A helical face that mixes acidic side chains with exposed nonpolar and aromatic ones poses a chemical problem: a binder has to cover the greasy parts without stranding charged groups away from water. The target here, a DUF3791 domain-containing protein from Schaedlerella, presents such a face to a 78-residue minibinder. Every structure and every change in binding described here is a computer prediction, not a measurement.

The target sequence is: MSKREQLMEYITQDVVAFLAEDRQLDFAEAMRIFYTSETYERILDEETGLYLEGAAYIYDILTTELDHGGLTQPEY

The starting binder is: MSEEEERKEKVRVLLKILANAFVRLLVRSGKVPTDELIRKGAKEILDFLREQFGEDASGLDEEEIITEIKRAKEEAEQ

Here is the predicted structure of the unmutated complex.
Amino acid sequence: MSKREQLMEYITQDVVAFLAEDRQLDFAEAMRIFYTSETYERILDEETGLYLEGAAYIYDILTTELDHGGLTQPEY
Amino acid sequence: MSEEEERKEKVRVLLKILANAFVRLLVRSGKVPTDELIRKGAKEILDFLREQFGEDASGLDEEEIITEIKRAKEEAEQ
Repeated sequence: MSKREQLMEYITQDVVAFLAEDRQLDFAEAMRIFYTSETYERILDEETGLYLEGAAYIYDILTTELDHGGLTQPEY
Repeated sequence: MSEEEERKEKVRVLLKILANAFVRLLVRSGKVPTDELIRKGAKEILDFLREQFGEDASGLDEEEIITEIKRAKEEAEQ
């Protein structure tokens, strides 16, 4: 696996674990929520550089998306 | 080489990322990756890939994803 793919794998592990613990979901449910999110699509886009960030930062973005019910986060 | 092949390759890369993340999460949480859990995770990954990529994911099946999860499980045990 490439370095980028390894970093994305590590981010996915932590974010999904955070989500599952915080919202009392099993891992399959938490994974589905994460990888269908706009946040995950932004991580896949190398131009954003998000795959270089820490999982806590990514998780904050994800929870903001989920809480607003939307896929857009205009200023952050 | 073709546009179609490139799209399908992106789907397969994502398949590997999701399969590896899934099994590593089970191990981190102290759960044994049983066949039941692996099949459940494989089904969820397959459903996601088909929903997101449509025809580009049409050649995928659950057994292929199960194989990737078991490969990742084996690597994690090394």

At the start, the binder's first helix lays I17 against target E9, L18 against target M31 and Y35, and L25 against target A17 and F27, while R24 and R28 form salt bridges with target E9 and D14. On the second helix, F48 rests on target Y35 and T36, K40 pairs with target D26, and E44 and E51 pair with target R32. Residues belong to the binder unless marked as the target's. Each mutant is made from, and compared with, the best design so far, called the parent.

What does D47G do in the second helix? It is predicted to leave binding about the same. D47 only grazes target R32, and glycine makes no lasting contact, so there seems little to lose. Elsewhere, N20 gains a hydrogen bond to target E9 and A21 meets target Q13 and F27, to no evident benefit. The starting design stays the parent.

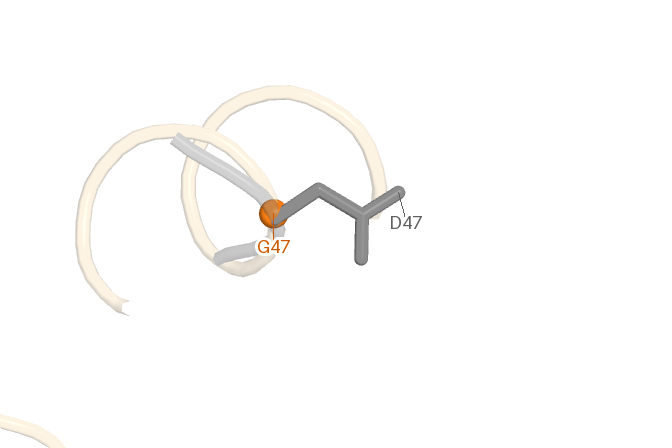
D47G, with the old binder overlaid on the new pose and no target residue near enough to draw; close-ups show old side chains in gray, new ones in orange and target residues in blue. Each close-up shows one of several predicted models, with close polar atoms joined by dashes; the text goes by what most predictions agree on, which may be fewer bonds.

How does N20R, in the first helix, affect binding? It is expected neither to help nor to hurt. N20 only brushes target E9, and although arginine could in principle pair with that acid, it finds no stable partner. R28 gains contact with target F18, but the substitution is not kept.

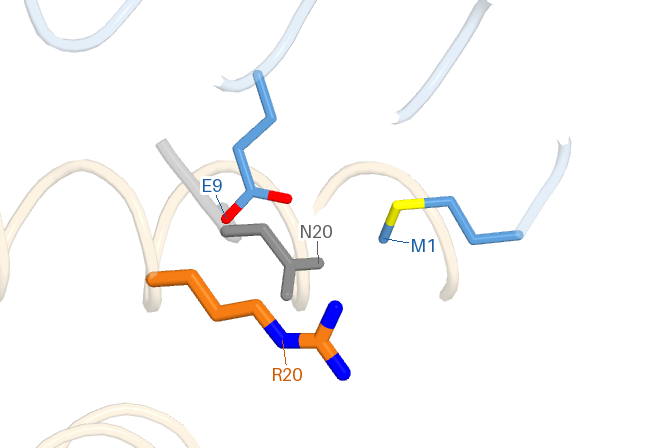
N20R beside target M1 and E9.

What follows from L14S/E44N, spanning the first and second helices? Predicted binding hardly moves. Position 14 trades a glancing contact with target Y40 for one with target Y35. N44 still rests on target A28 but loses the salt bridge to target R32, which suggests that the bridge is dispensable or is offset by new contacts, such as I45 against target M31. The parent is unchanged.

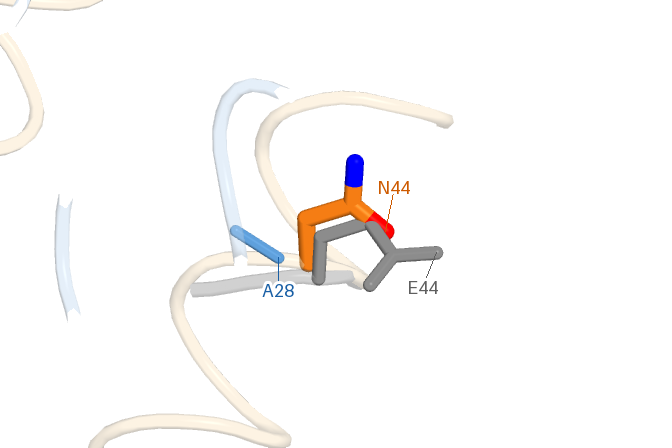
E44N beside target A28, with the old binder overlaid on the new pose.

How does R24T/L25T fare in the first helix? This mutant is predicted to bind far better and becomes the parent. T24 gives up the salt bridge to target E9 but stays against target Q13, and T25 still meets target A17 and F27. L18 leaves target Y35, while N20 gains a hydrogen bond to target Q13 and A21 settles against target Q13 and F27. The shorter pair may let this stretch of helix seat more snugly, though neither substitution can be credited alone.

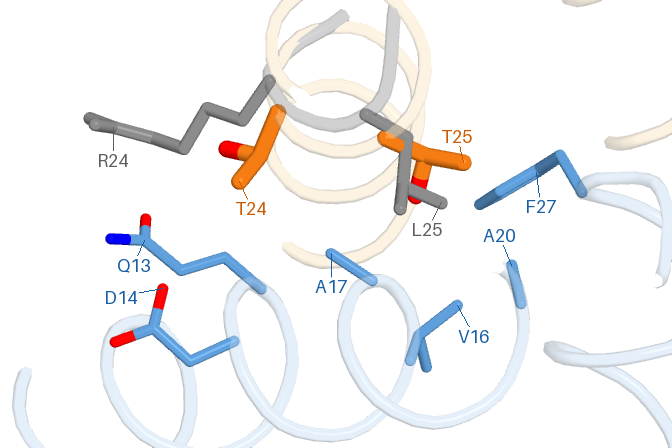
R24T/L25T among target Q13, D14, A17 and F27, with the old binder overlaid on the new pose.

What happens with A21T/F22Y/T25A/F48L? It is expected to hurt greatly, and no reliable bound arrangement emerges. In the parent, A21, F22 and T25 all touch target F27, while F48 covers target M31, R32 and Y35. Reshaping so much nonpolar packing at once plausibly spoils the fit, but the blame cannot be divided. The mutant is dropped.

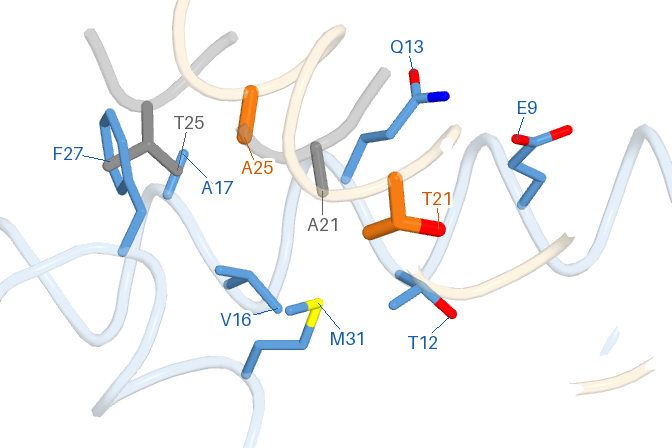
A21T and T25A near target Q13, V16, A17 and F27.

Does L14K/I17V/T24Y/E51I change the picture? It is predicted to bind far worse and is set aside. K14 exchanges packing against target Y35 for a hydrogen bond to target Y40, and Y24 spreads over target Q13, D14 and A17, hydrogen bonding to the aspartate. However, V17 no longer reaches target M1, I51 cannot keep the salt bridge to target R32, and N20 loses its hydrogen bond to target Q13. New hydrogen bonds need not mean a better interface.

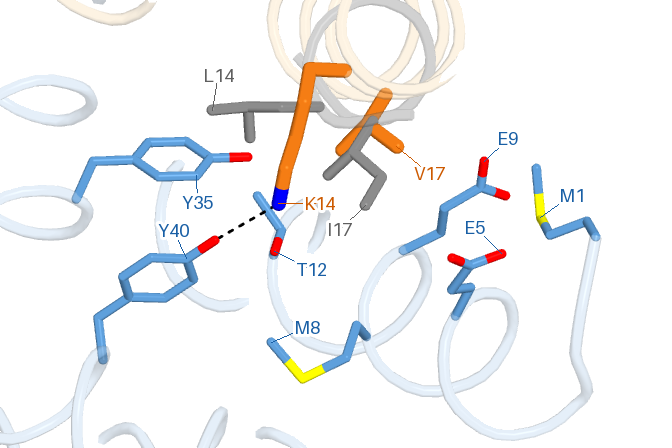
I17V and L14K near target M1, E9, T12, Y35 and Y40.

What does E44L/F48E do to the second helix's share of the interface? The pair is expected to hurt badly, leaving the binder's placement uncertain, and is not kept. E44 lies against target A28 in the parent, and F48 against target M31, R32 and Y35. Putting a carboxylate where an aromatic ring is sheltered from water is the likelier cause, although it is not tested separately.

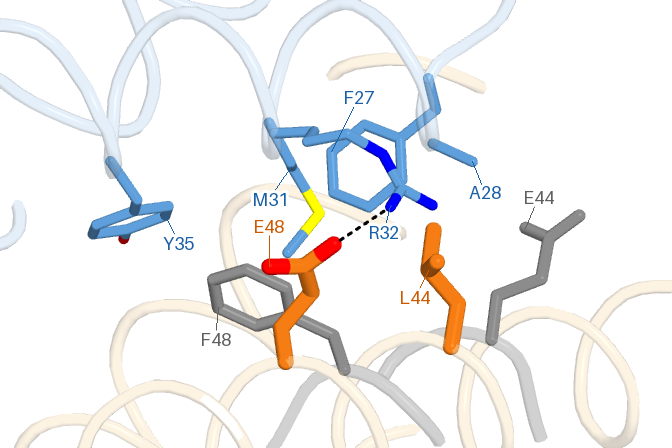
F48E and E44L near target A28, M31, R32 and Y35.

Does E74A, in the third helix, matter? The mutant is predicted to bind about as well as the parent, which stays in place. Neither glutamate nor alanine has a persistent contact with the target here, consistent with a position outside the interface.

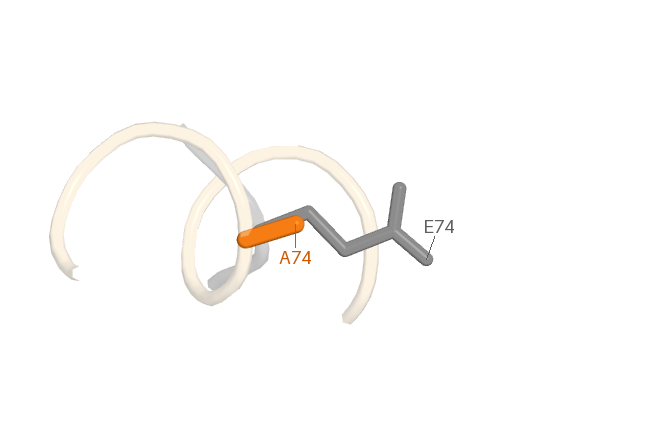
E74A, with no target residue near enough to draw.

What comes of L14H in the first helix? It is expected to help and is carried forward. Leucine simply leans on target Y35, whereas histidine keeps that contact and adds a hydrogen bond to it. A flat ring with polar nitrogens plausibly suits a tyrosine, which is likewise both aromatic and polar. Other shifts may contribute: K16 pairs with target E9, L18 regains target Y35, and N20 moves its hydrogen bond from target Q13 to target E9.

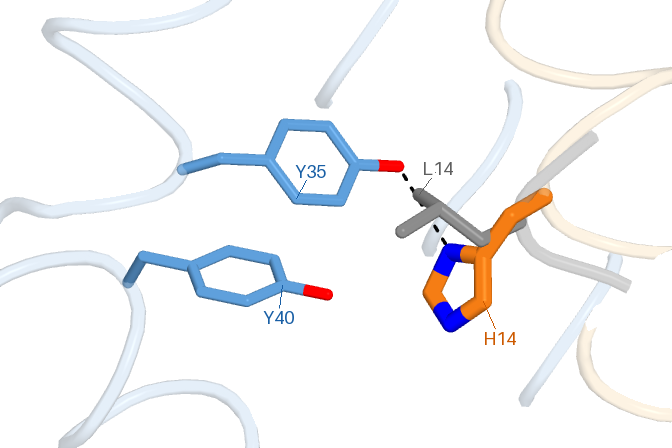
L14H beside target Y35 and Y40.

How does V13I/H14L/F22Y/E62P compare? It is predicted to bind far worse, so the parent stands. L14 forfeits the hydrogen bond to target Y35, I13 only skims target E5 where valine met target M1 and E5, and K16 loses its bridge to target E9. Y22 still touches target F27. Position 62 makes no steady contact, though proline could disturb the third helix, so several causes are possible.

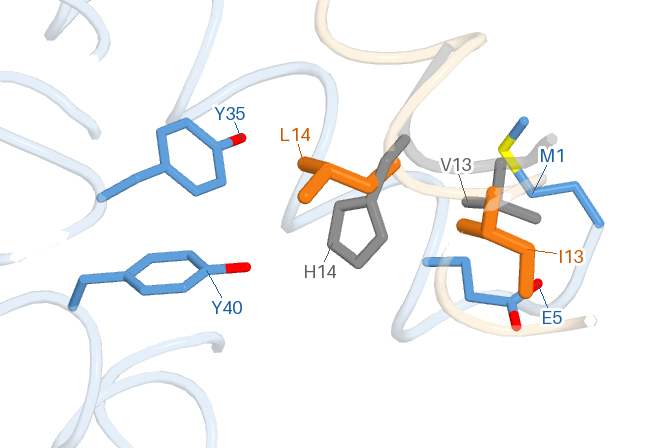
H14L and V13I near target M1, E5, Y35 and Y40.

What does T25L, a return to the starting residue, do alone? It is expected to hurt greatly and is not kept. Leucine touches more of the target, adding A20 and E21 to A17 and F27. Farther along the helix, however, V13 leaves target E5, and K16 loses target M1 and its bridge to target E9. In this parent, extra bulk at one end of the helix may unseat the other.

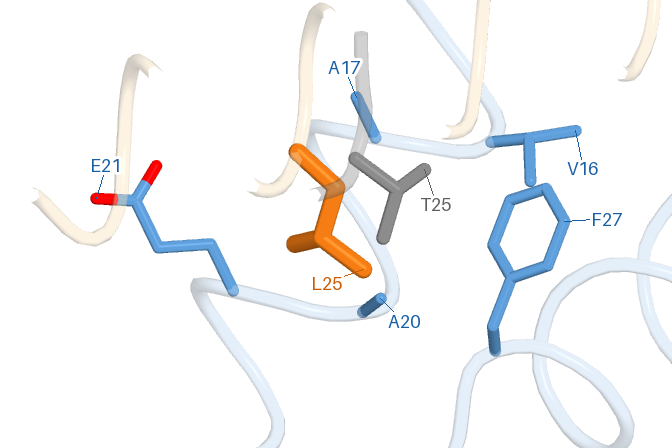
T25L among target V16, A17, A20, E21 and F27.

And what of I17T/N20V/T24K/T25L? This mutant is predicted to bind better, and all four substitutions pass into the parent. T17 holds target E9 and T12 but releases target M8. V20 stays against target Q13 without asparagine's hydrogen bond to target E9, and K24 lies along target Q13 to form a salt bridge with target D14. L25 again reaches target A20 and E21, and K16 again loses its contacts, but now A21 meets target V16 and R28 pairs with target D22. The value of leucine at 25 evidently depends on its neighbors, perhaps because they support a slightly different seating.

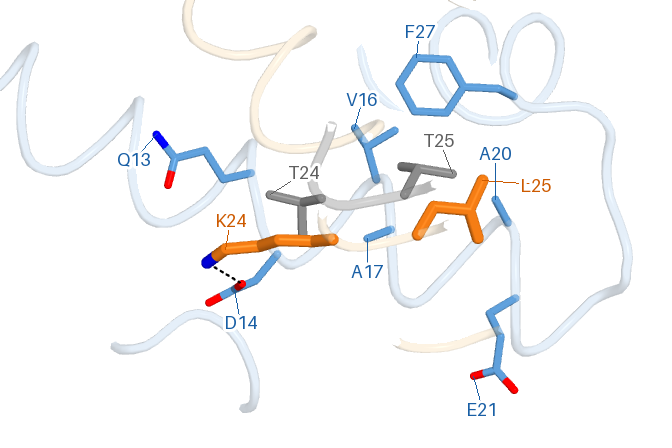
T25L and T24K near target Q13, D14, A17, E21 and F27.

What is the effect of H14L/T17I/V20N/F22Y? Binding is predicted to be far worse, and the mutant is discarded. Each new side chain touches the same target residues as its predecessor, but the hydrogen bond from position 14 to target Y35 disappears. V13, L18 and A21 also lose target E9, Y35 and V16, respectively, which suggests a looser first helix.

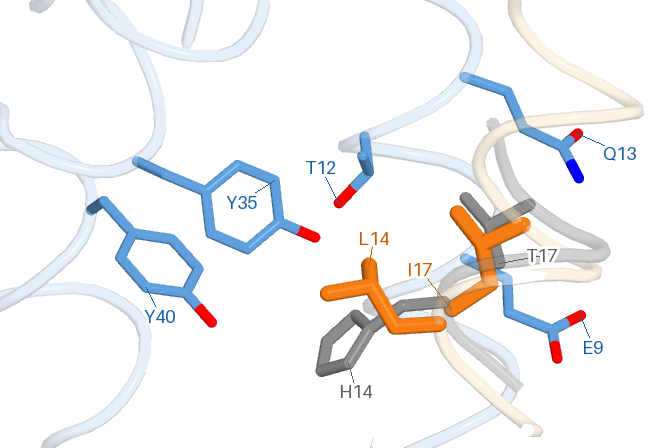
T17I and H14L near target E9, T12, Q13 and Y35.

How does the site respond to H14W/T17N/L18W/F22I? These substitutions are expected to hurt severely, with no dependable complex to inspect, and none is kept. In the parent, H14 and L18 both meet target Y35, T17 lies on target E9 and T12, and F22 touches target F27. Two tryptophans a turn apart might crowd the tyrosine, but that is conjecture.

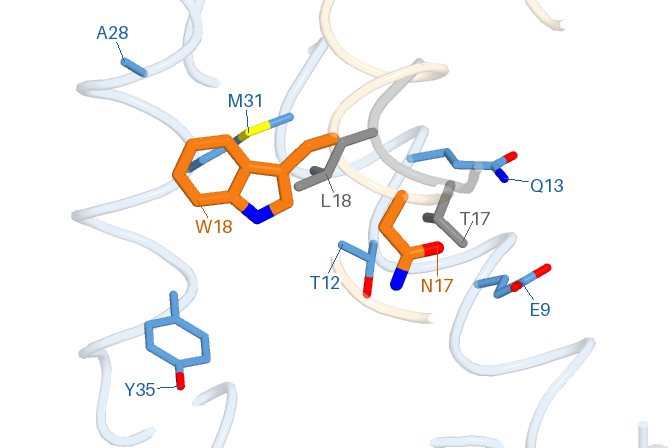
L18W and T17N near target E9, T12, M31 and Y35.

Where does L18T/L25I/E51Q/F53Y lead? It too is predicted to bind far worse, lacks a trustworthy placement and is dropped. E51 and F53 have little contact to lose, so suspicion falls on L18, over target M31 and Y35, and L25, over target A17, A20, E21 and F27. Threonine and isoleucine branch close to the backbone and may not reproduce leucine's fit in this parent.

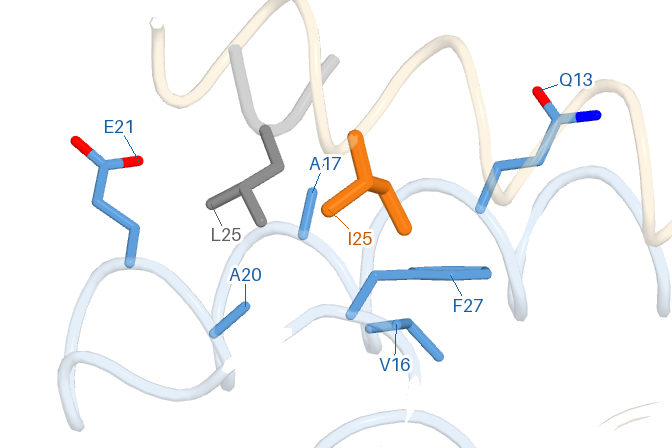
L25I among target A17, A20, E21 and F27.

What do the methionines of F22M/F53M bring? They are expected to hurt, and the parent is retained. M22 still meets target F27, while M53 loses the phenylalanine's faint contact with target Y35. The contacts explain little here; flexible chains may simply pack less well than rings, against the target or within the binder.

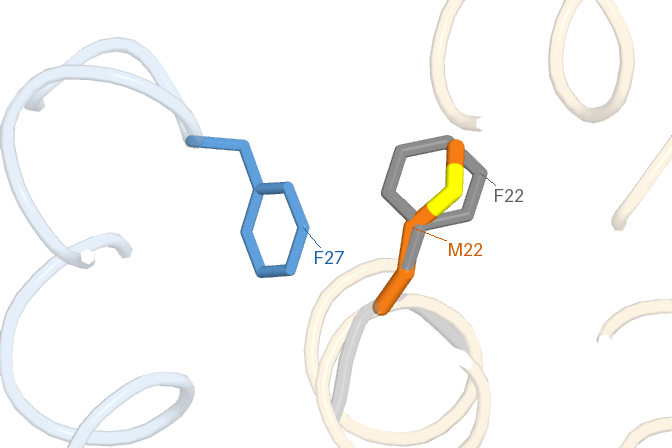
F22M beside target F27.

How does A21W/F22Y/L25F/F48Y turn out? The mutant is predicted to bind far worse and is not adopted. W21 loses target V16 but reaches target E9, T12, M31 and Y35. Y22 stays on target F27, F25 loses target E21, and Y48 loses target R32. The whole binder shifts, and H14 no longer hydrogen bonds to target Y35. The added bulk probably forces the move, with tryptophan in place of alanine the leading suspect.

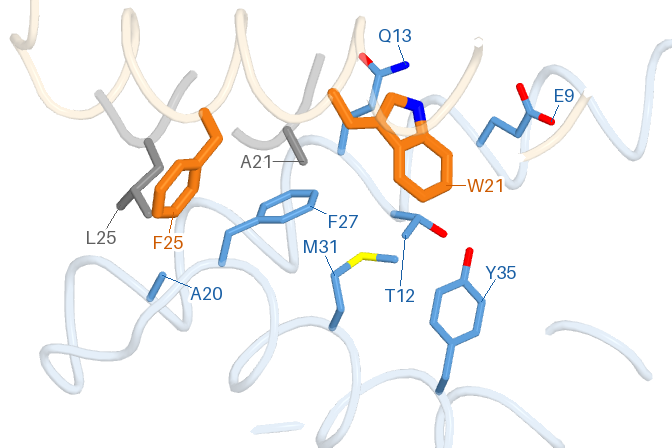
A21W and L25F near target T12, Q13, A20, F27, M31 and Y35.

What does T17K do next to target E9? It is expected to hurt greatly, so threonine stays. Lysine touches target E9, T12 and Q13 and hydrogen bonds to target Y35, yet forms no salt bridge with the acid. Meanwhile L18 loses target Y35, A21 loses target V16 and F48 loses target R32. The long charged chain seems to intrude on its neighbors' packing.

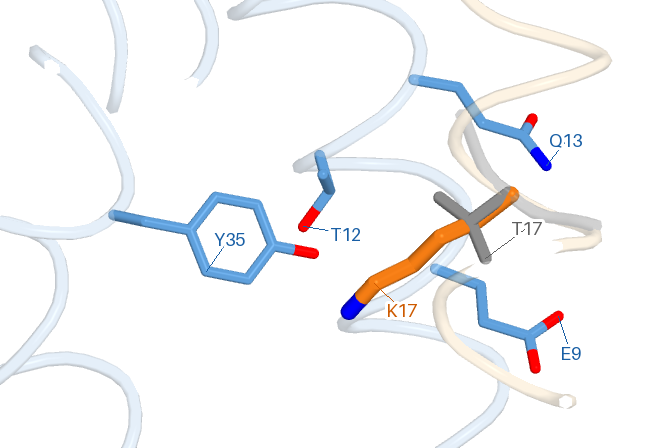
T17K among target E9, T12, Q13 and Y35.

What results from V13E/L18I/K24V/I45M? Predicted binding is far worse, and the parent remains. E13 puts a negative charge near target E9, where valine had packed. V24 touches target A17 but gives up the bridge to target D14, and R28 loses its bridge to target D22. I18 adds target F27, while M45 loses target M31. Poorer charge matching is a reasonable explanation, though the packing changes too.

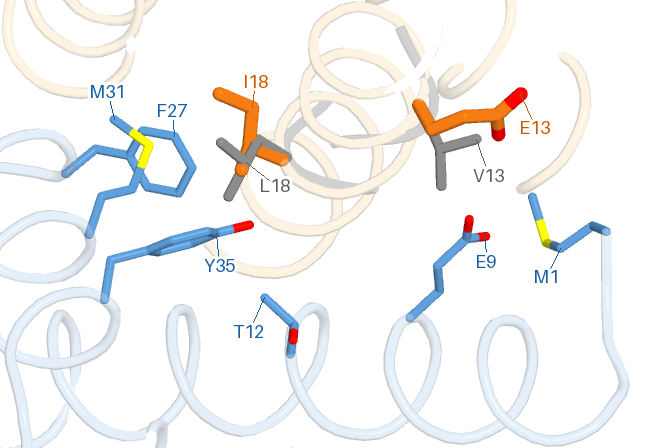
L18I and V13E near target M1, E9, F27, M31 and Y35.

The best design overall carries L14H/I17T/N20V/R24K relative to the start, with position 25 back at leucine. It is predicted to bind far better than the starting binder, through a confidently modelled interface.

Its sequence is: MSEEEERKEKVRVHLKTLAVAFVKLLVRSGKVPTDELIRKGAKEILDFLREQFGEDASGLDEEEIITEIKRAKEEAEQ

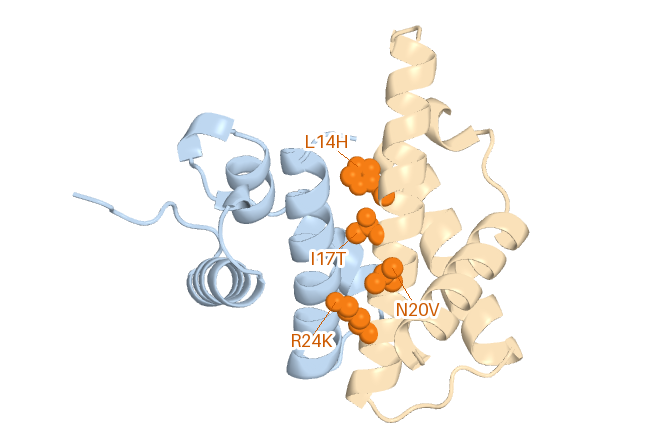
The final complex, with the target in pale blue, the binder in pale orange and side chains that differ from the start as orange spheres.

For this target, the predictions favor a nonpolar center with well-placed polar groups around it. L18, A21, F22 and L25 on the first helix, with I45 and F48 on the second, cover the patch around target F27, M31 and Y35. The favored pattern is a small side chain at 21, phenylalanine at 22 and 48, and aliphatic chains at 18 and 45, although the evidence comes from combined substitutions. At one end, histidine at 14 both packs and hydrogen bonds against target Y35, and it is the only gain traced to a single substitution. At the other, positive K24 and R28 meet target D14, E21 and D22. Compact, uncharged V13, T17 and V20 line target E9, T12 and Q13. Position 25 is best chosen with its neighbors: threonine is favored alongside I17, N20 and T24, whereas leucine works alongside T17, V20 and K24.

The predictions disfavor lysine at 17 and, less certainly, acids at 13 or 48, tryptophan at 14, 18 or 21, and replacements for F22. Every mutant carrying F22Y is predicted to bind far worse, but that substitution never appears alone. Above all, they disfavor side chains that gain local contacts while costing the rest of the helix its fit.